# Side-chain substitutions in a minibinder against YggL

The target is the 50S ribosome-binding protein YggL from Vibrio.

Target sequence: MKNQKSKRVRKKLFLDEFAKFGVQVKFQFDYEDAQDSELFFDDFFTFLGDQDLTFYGGHSKNDFSAVVLSQGRYTSITDKERTEIENWLNTHKLCSDVVVSEVVDLKNII

Starting minibinder: MKKEYRLYFIFKPIKDKNGKKVYELFGIIIDDEDYRIIKKYKDIKEVSKTAKKLLELFLELLNQ

The two are predicted to dock like this:
Amino acid sequence: MKNQKSKRVRKKLFLDEFAKFGVQVKFQFDYEDAQDSELFFDDFFTFLGDQDLTFYGGHSKNDFSAVVLSQGRYTSITDKERTEIENWLNTHKLCSDVVVSEVVDLKNII
Amino acid sequence: MKKEYRLYFIFKPIKDKNGKKVYELFGIIIDDEDYRIIKKYKDIKEVSKTAKKLLELFLELLNQ
Repeated sequence: MKNQKSKRVRKKLFLDEFAKFGVQVKFQFDYEDAQDSELFFDDFFTFLGDQDLTFYGGHSKNDFSAVVLSQGRYTSITDKERTEIENWLNTHKLCSDVVVSEVVDLKNII
Repeated sequence: MKKEYRLYFIFKPIKDKNGKKVYELFGIIIDDEDYRIIKKYKDIKEVSKTAKKLLELFLELLNQ
């Protein structure tokens, strides 16, 4: 039998019921001018904001690599949200080569 | 020596002190801390304009 850690410890370490799950995303972002980039960011941030999603990502060599998380400290991305993220990226004209991970524990990402 | 730059964003929908939704953007161009931006906005269009300006600066730095 394994003894359960205290609630305080489980919260601090994001264990058990306090685990936070997110998704990794990668995509090519093809922007030809400043107007294309503003339209993409407007569309993307509107999508994320409407879903209460946090984006943490970087740009290198036309690649975007990011982690998408739900806003709440102990709130996880759902499978429905993962599917919506994947569908959104796959249908946006400025995104290509989209890869969205399964919903995974943040501890296994970072 | 040519600097290598990388651009990162953190976008967060949050609540202000009055409970209204606002949008926080943190942006940084790595290898030059002078381009660090942390701002809160009421309007997504302002976040998008800021992200675009930072991307434009990033692209100019890459072309030096």

Every structure described here, like every gain, loss or tie in binding, is computed rather than measured.

1. The first mutant combines K49T, K52L, E56V and L59F in the binder's helix. K49 grazes the target's E38, K52 forms a salt bridge with it, K52 and E56 rest on the target's A34, and L59 meets its Y31. With these substitutions, the predicted hold on the target loosens sharply, and no reliable binding mode emerges. Removing both positive charges near an acidic side chain may contribute. The starting design remains the current lead.

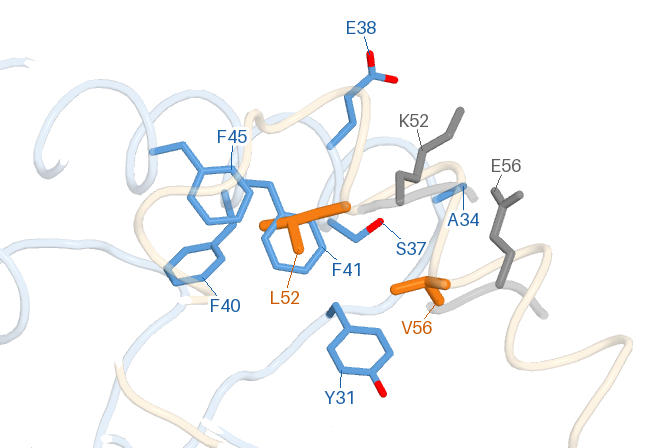
K52L and E56V near the target's A34, E38 and F41, with old side chains gray, new ones orange and target residues blue. Dashes in these pictures mark polar contacts in a single prediction; some don't hold up in repeat predictions, and the text doesn't count them.

2. I10L changes the binder's first strand, and S48A and L59R its helix. I10 lies against the target's Y56, S48 hydrogen-bonds to the backbone of its F41 and D42, and L59 touches its Y31. With the three applied, binding is predicted to be enhanced, and this mutant becomes the current lead. Each new side chain keeps the same neighbors, although A48 gives up the hydrogen bonding. Elsewhere, binder F9, I44 and F58 gain contact with the target's F64, D42 and S60, respectively, while binder Y8 leaves its G57. Slightly better seating could explain the gain, but no single substitution can be credited.

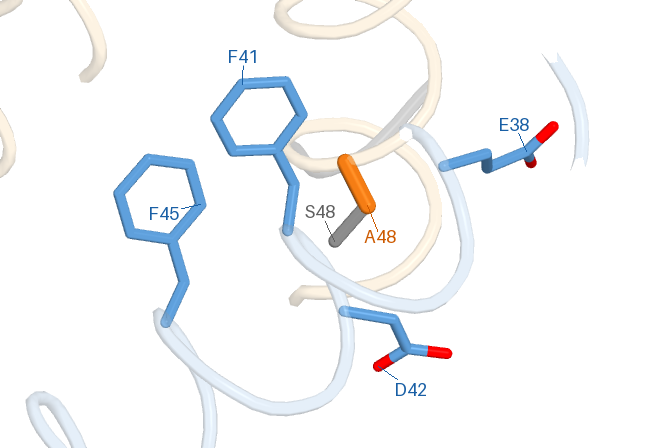
S48A beside the target's E38, F41, D42 and F45.

3. F9V and A51M alter neighboring parts of the interface. Binder F9 nestles among the target's F41, F55 and F64 and pairs through its backbone with G57; binder A51 touches the same F41. The pair is flagged as probably far looser than the current lead, with no dependable modelled complex, and is dropped. Methionine may not by itself make up for the aromatic ring lost at position 9.

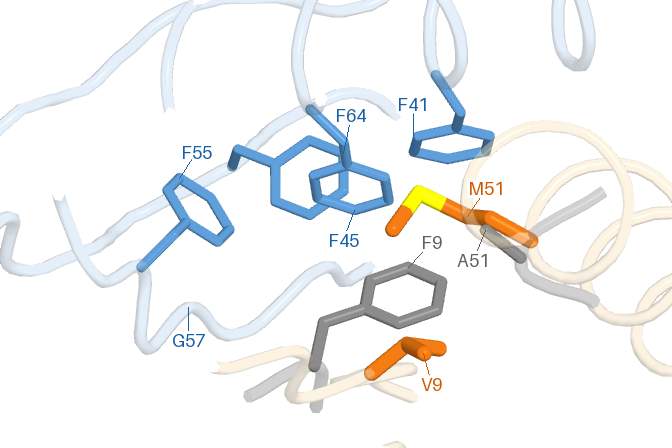
F9V and A51M among the target's F41, F45, F55 and F64.

4. Y8N, F11I and P13Y all fall in the first strand. Y8 covers the target's G58, F11 sits against its F45, L48 and G49, and P13 fits along its G49 and D52 through T54 while making a backbone hydrogen bond to its Q71. The computed hold weakens greatly, leaving the binder's position uncertain and the lead unchanged. Isoleucine may underfill the hydrophobic site, and tyrosine may be too large for the niche that holds proline.

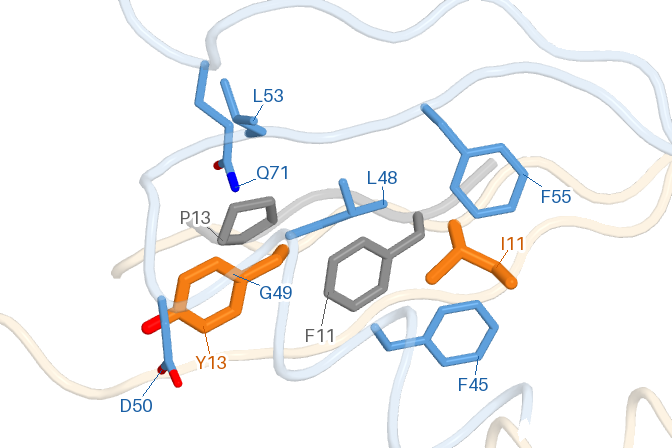
P13Y and F11I near the target's F45, L48, L53 and Q71.

5. Y8E accompanies F9V. The old tyrosine lies over the target's G58, and the old phenylalanine contacts its F41, F55 and F64. With both applied, predicted binding is much reduced, no convincing complex forms, and neither is kept. Adjacent aromatic rings give way to a charge and a small branched group, which plausibly leaves the paired strands with too little supporting surface.

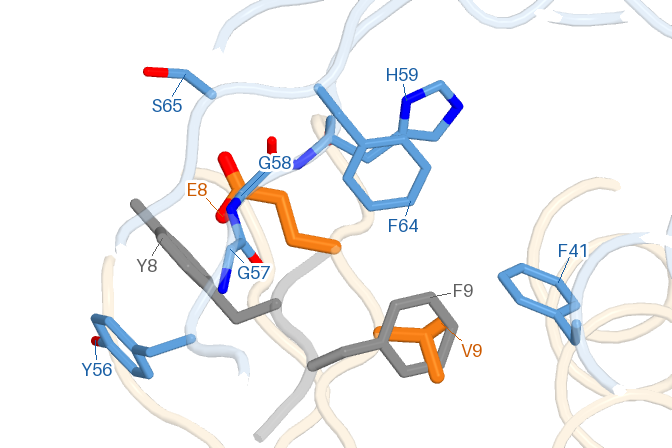
F9V and Y8E near the target's F41, G57, G58 and F64.

6. F9V is now joined by F11Y and E56P. Binder F9 and F11 contact the aromatic patch that includes the target's F41 and F45, and E56 touches its A34. The model rates this mutant as probably much looser than the current lead and cannot place it with confidence, so it is discarded. Proline lacks the amide hydrogen that a helix needs, and tyrosine brings a hydroxyl into nonpolar surroundings; either could add to the cost of shrinking position 9.

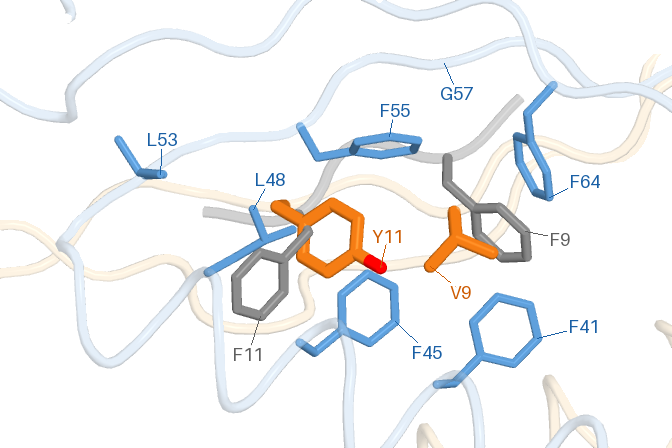
F11Y and F9V beside the target's F41, F45, L48 and F55.

7. This mutant carries F9V, K12R, K15Y and A51M. F9 and A51 share the target's F41, K12 lies on its T54, and K15 has no lasting partner. With these four, the predicted hold tightens, and all pass into the current lead. V9 retains only its backbone pairing with the target's G57, while M51 spreads across its F41, F45 and F64, apparently filling vacated space. R12 stays on the target's T54, and Y15 both leans on and hydrogen-bonds to its D52. Binder P13 gains packing with the target's Q71, and R59 a hydrogen bond to the backbone of its Y31. Because F9V and A51M alone fared badly in mutant 3, the difference lies with K12R, K15Y or both; the new anchor at Y15 is the more visible explanation.

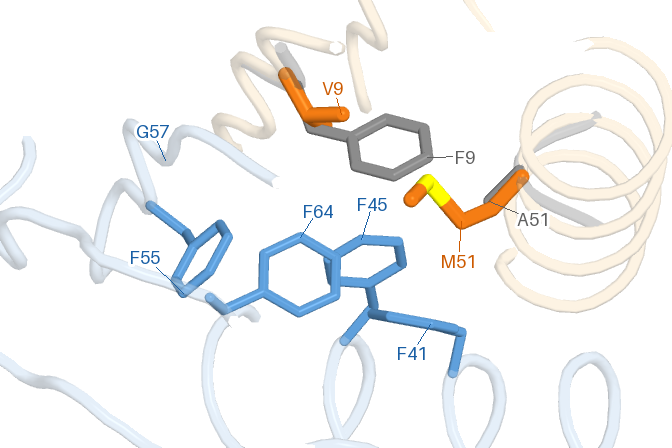
F9V and A51M with the target's F41, F45, F55 and F64.

8. P13A, K49M, R59I and L62V are tested together. P13 touches the target's D52, L53 and Q71, K49 meets its E38, R59 hydrogen-bonds to its Y31, and L62 skims its S60. With the set applied, binding is expected to fall steeply, and no well-defined complex remains. The lead stands. Isoleucine cannot reproduce arginine's side-chain hydrogen bonds, and alanine offers less surface and rigidity than proline, so several losses may add up.

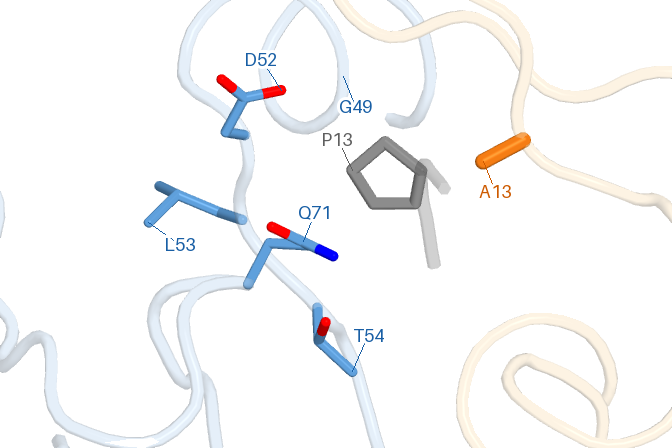
P13A near the target's G49, D52, L53 and Q71.

9. Next come V9A, K21E, L25I and A48S. V9 pairs with the target's G57, and A48 sits against its E38, F41 and D42. On the second strand, K21 forms a salt bridge with the target's D52 and a hydrogen bond to its G49 backbone, and L25 touches its F45. The prediction marks this mutant as probably far weaker than the current lead, with no trustworthy placement, and it is set aside. Charge reversal facing the target's D52 is a likely cause; serine at 48 is less suspect, since the starting design accommodates it.

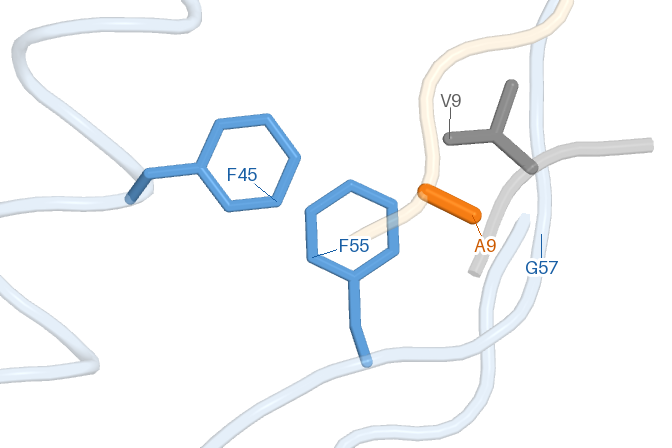
V9A beside the target's F45, F55 and G57.

10. F11D, Y15V, I44L and L55Q span the strand and helix. F11 and I44 both touch the target's F45, Y15 hydrogen-bonds to its D52, and L55 meets its Y31, F41 and H59. The modelled hold slackens severely and the binding mode is unresolved, so none is retained. Burying aspartate at position 11 should be costly because a carboxylate must shed its water, while glutamine adds polarity to another hydrophobic contact and valine removes a hydrogen-bonding group.

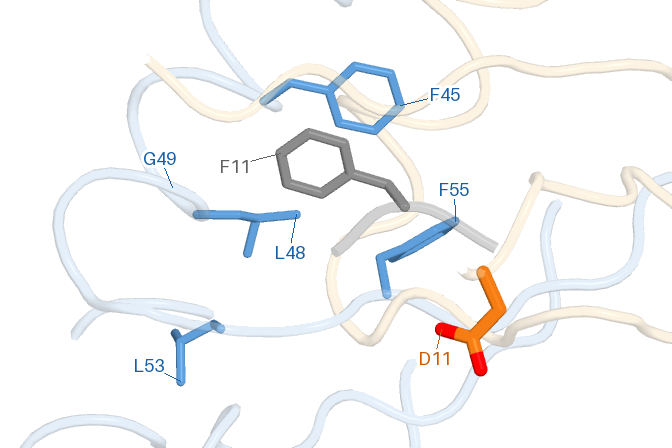
F11D among the target's F45, L48, L53 and F55.

11. L7W, A48G and F58L each change side-chain size. L7 pairs with the backbone of the target's H59, F58 touches its H59 and S60, and A48 fits against its E38, F41 and D42. With these applied, computed binding drops heavily, without a credible complex, and the lead is unchanged. Tryptophan may crowd the end of the strand pairing, while glycine removes a contacting methyl group and tends to destabilize helices.

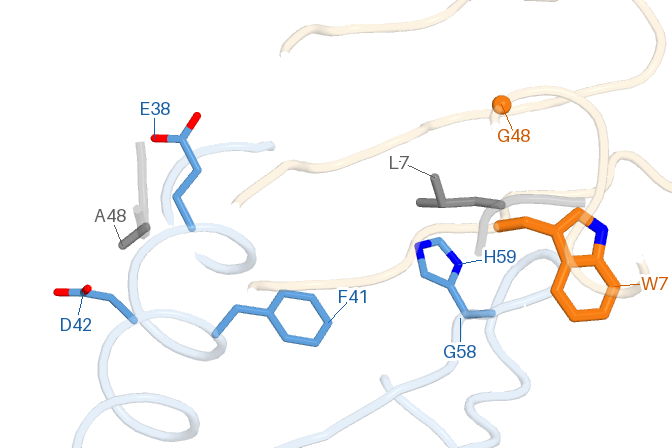
L7W and A48G near the target's F41, D42 and H59.

12. K49R and F58Y both lie in the helix, where K49 touches the target's E38 and F58 its H59 and S60. This mutant is flagged as probably indistinguishable from the current lead in predicted binding, and is not adopted. R49 keeps the same partner, while Y58 also reaches the target's K61 and hydrogen-bonds to its backbone. That bond may merely replace one with water, which would explain the absence of a clear gain.

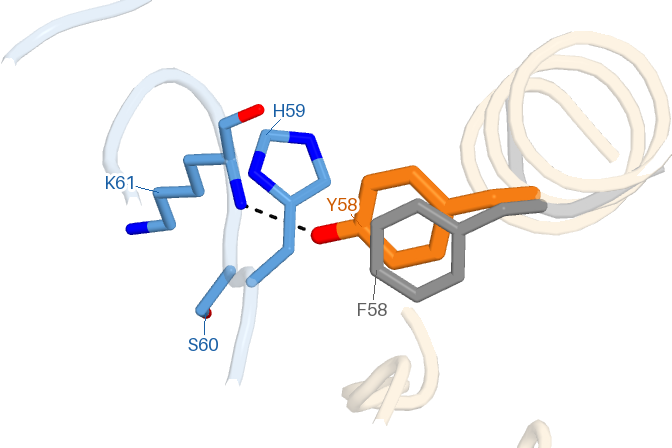
F58Y beside the target's H59, S60 and K61.

13. I14L and F26V affect the first and second strands. I14 only brushes the target's Q71, and F26 has no persistent contact with the target. With this pair, the predicted hold tightens, and both enter the current lead. L14 is as peripheral as its predecessor, V26 gains no partner, and binder M51 loses touch with the target's F64. The contacts do not account for the improvement.

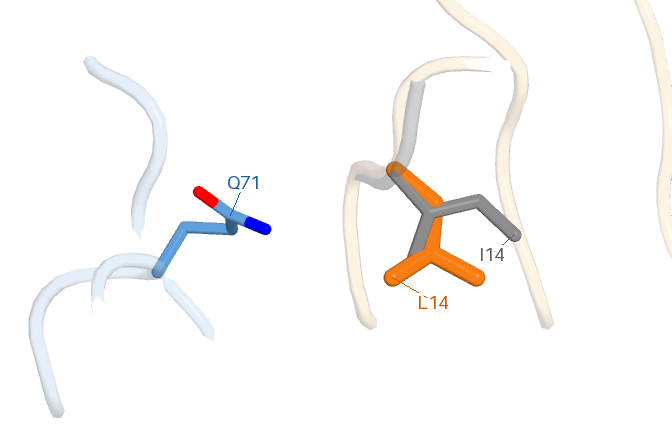
I14L next to the target's Q71.

14. L10I, I44L and V47F exchange one hydrophobic residue for another. L10 rests on the target's Y56, I44 on its D42, F45 and T46, and V47 on that same F45. With all three applied, binding is predicted to be greatly reduced, and the complex becomes uncertain. They are not carried forward. Isoleucine at 10 served in the starting design, so altered shape around the target's F45, particularly the bulky ring at 47, is the likelier problem.

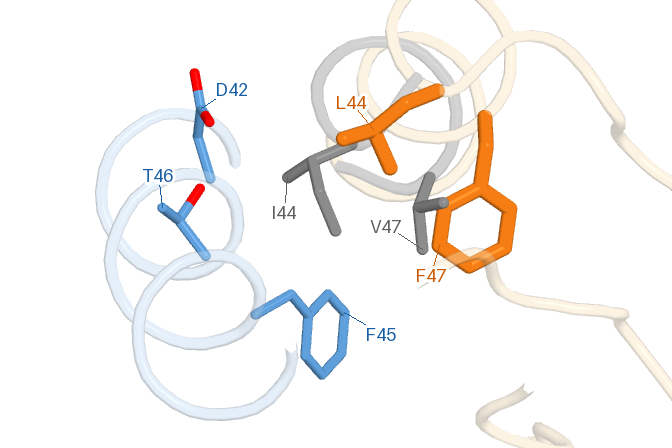
I44L and V47F around the target's D42, F45 and T46.

15. I44S, K45Y and R59F modify both ends of the helix's contact surface. I44 touches the target's F45, K45 forms a salt bridge with its D42, and R59 hydrogen-bonds to its Y31. The mutant scores as probably much looser than the current lead, lacks a reliable modelled orientation, and is dropped. The simultaneous loss of hydrophobic cover, an ion pair and hydrogen bonds offers a reasonable explanation, though their shares are unknown.

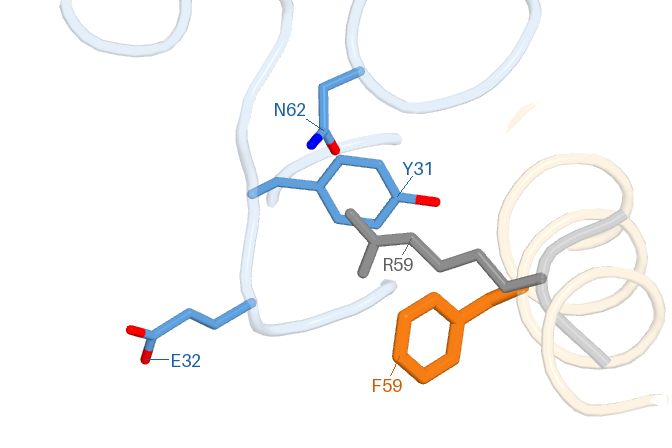
R59F near the target's Y31, E32 and N62.

16. I38D and Y41S, in the binder's third strand, accompany K49R. Neither strand residue steadily contacts the target, and K49 just reaches its E38. With these substitutions, the computed hold strengthens, and the mutant becomes the current lead. R49 settles against the target's E38, while binder D38 and S41 still have no partners. Arginine suits an acidic neighbor, but it brought no clear gain alongside F58Y in mutant 12, so indirect effects of the more polar strand may matter.

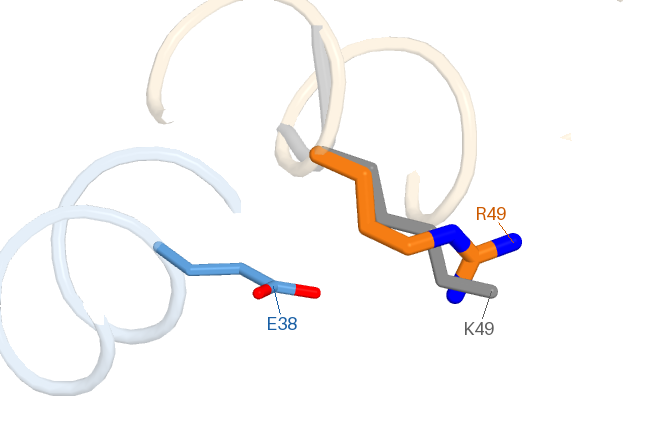
K49R beside the target's E38.

17. K3D, Y23F and L55I lie in a loop, the second strand and the helix. K3 has no stable target contact, Y23 grazes the target's G49, and L55 sits against its Y31 and F41. With these applied, expected binding declines sharply, no secure placement is found, and the lead stands. Isoleucine branches closer to the backbone than leucine and may fit poorly against those rings, although the other substitutions cannot be excluded.

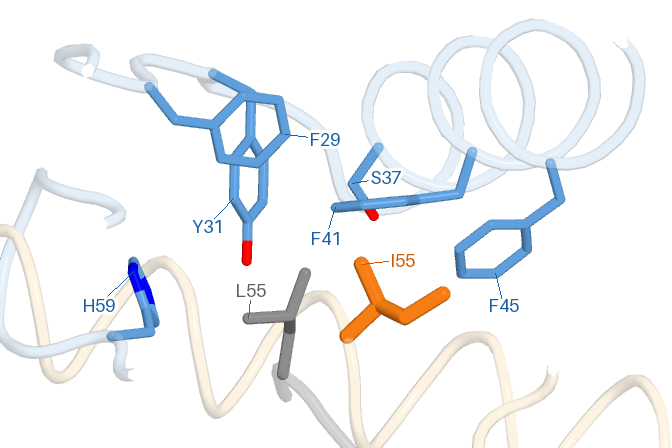
L55I among the target's F29, Y31, F41 and H59.

Mutant 16 is the best design overall, with a confidently modelled interface and predicted binding far better than at the start. It carries F9V, I10L, K12R, I14L, K15Y, F26V, I38D, Y41S, S48A, K49R, A51M and L59R.

Final minibinder: MKKEYRLYVLFRPLYDKNGKKVYELVGIIIDDEDYRIDKKSKDIKEVARTMKKLLELFRELLNQ

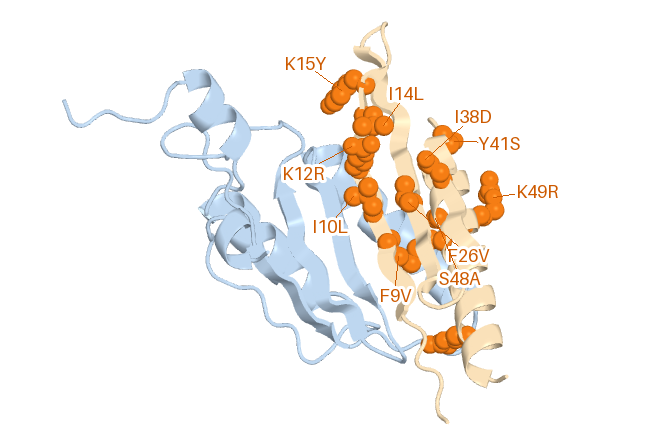
The final complex, with the target pale blue, the binder pale orange and side chains that differ from the start as orange spheres.

Against YggL, the predictions favor a binder strand that pairs through positions 7, 9 and 11 with the backbone of the target's H59, G57 and F55. Along it, they favor aromatic residues at 8 and 11, leucine at 10 and compact proline at 13. The target's F41 and F45 call for closely fitted nonpolar groups, supplied by binder F11, L25, I44, V47, A48, M51 and L55. Valine at 9 with methionine at 51 is favored only in company with R12 and Y15.

Around this core, the favored design sets positive side chains against acids: binder K21 at the target's D52, K45 at its D42, and R49 and K52 at its E38. Binder Y15 and R59 add hydrogen bonds to the target's D52 and Y31, and either phenylalanine or tyrosine at 58 can cover its H59 and S60.

The predictions argue against charged or polar groups in the hydrophobic core, removal or reversal of the surrounding positive charges, proline or glycine within the helix, and extra bulk at snug positions such as 13 and 47. Since every mutant combines substitutions, these preferences are firmer as a pattern than for any single residue.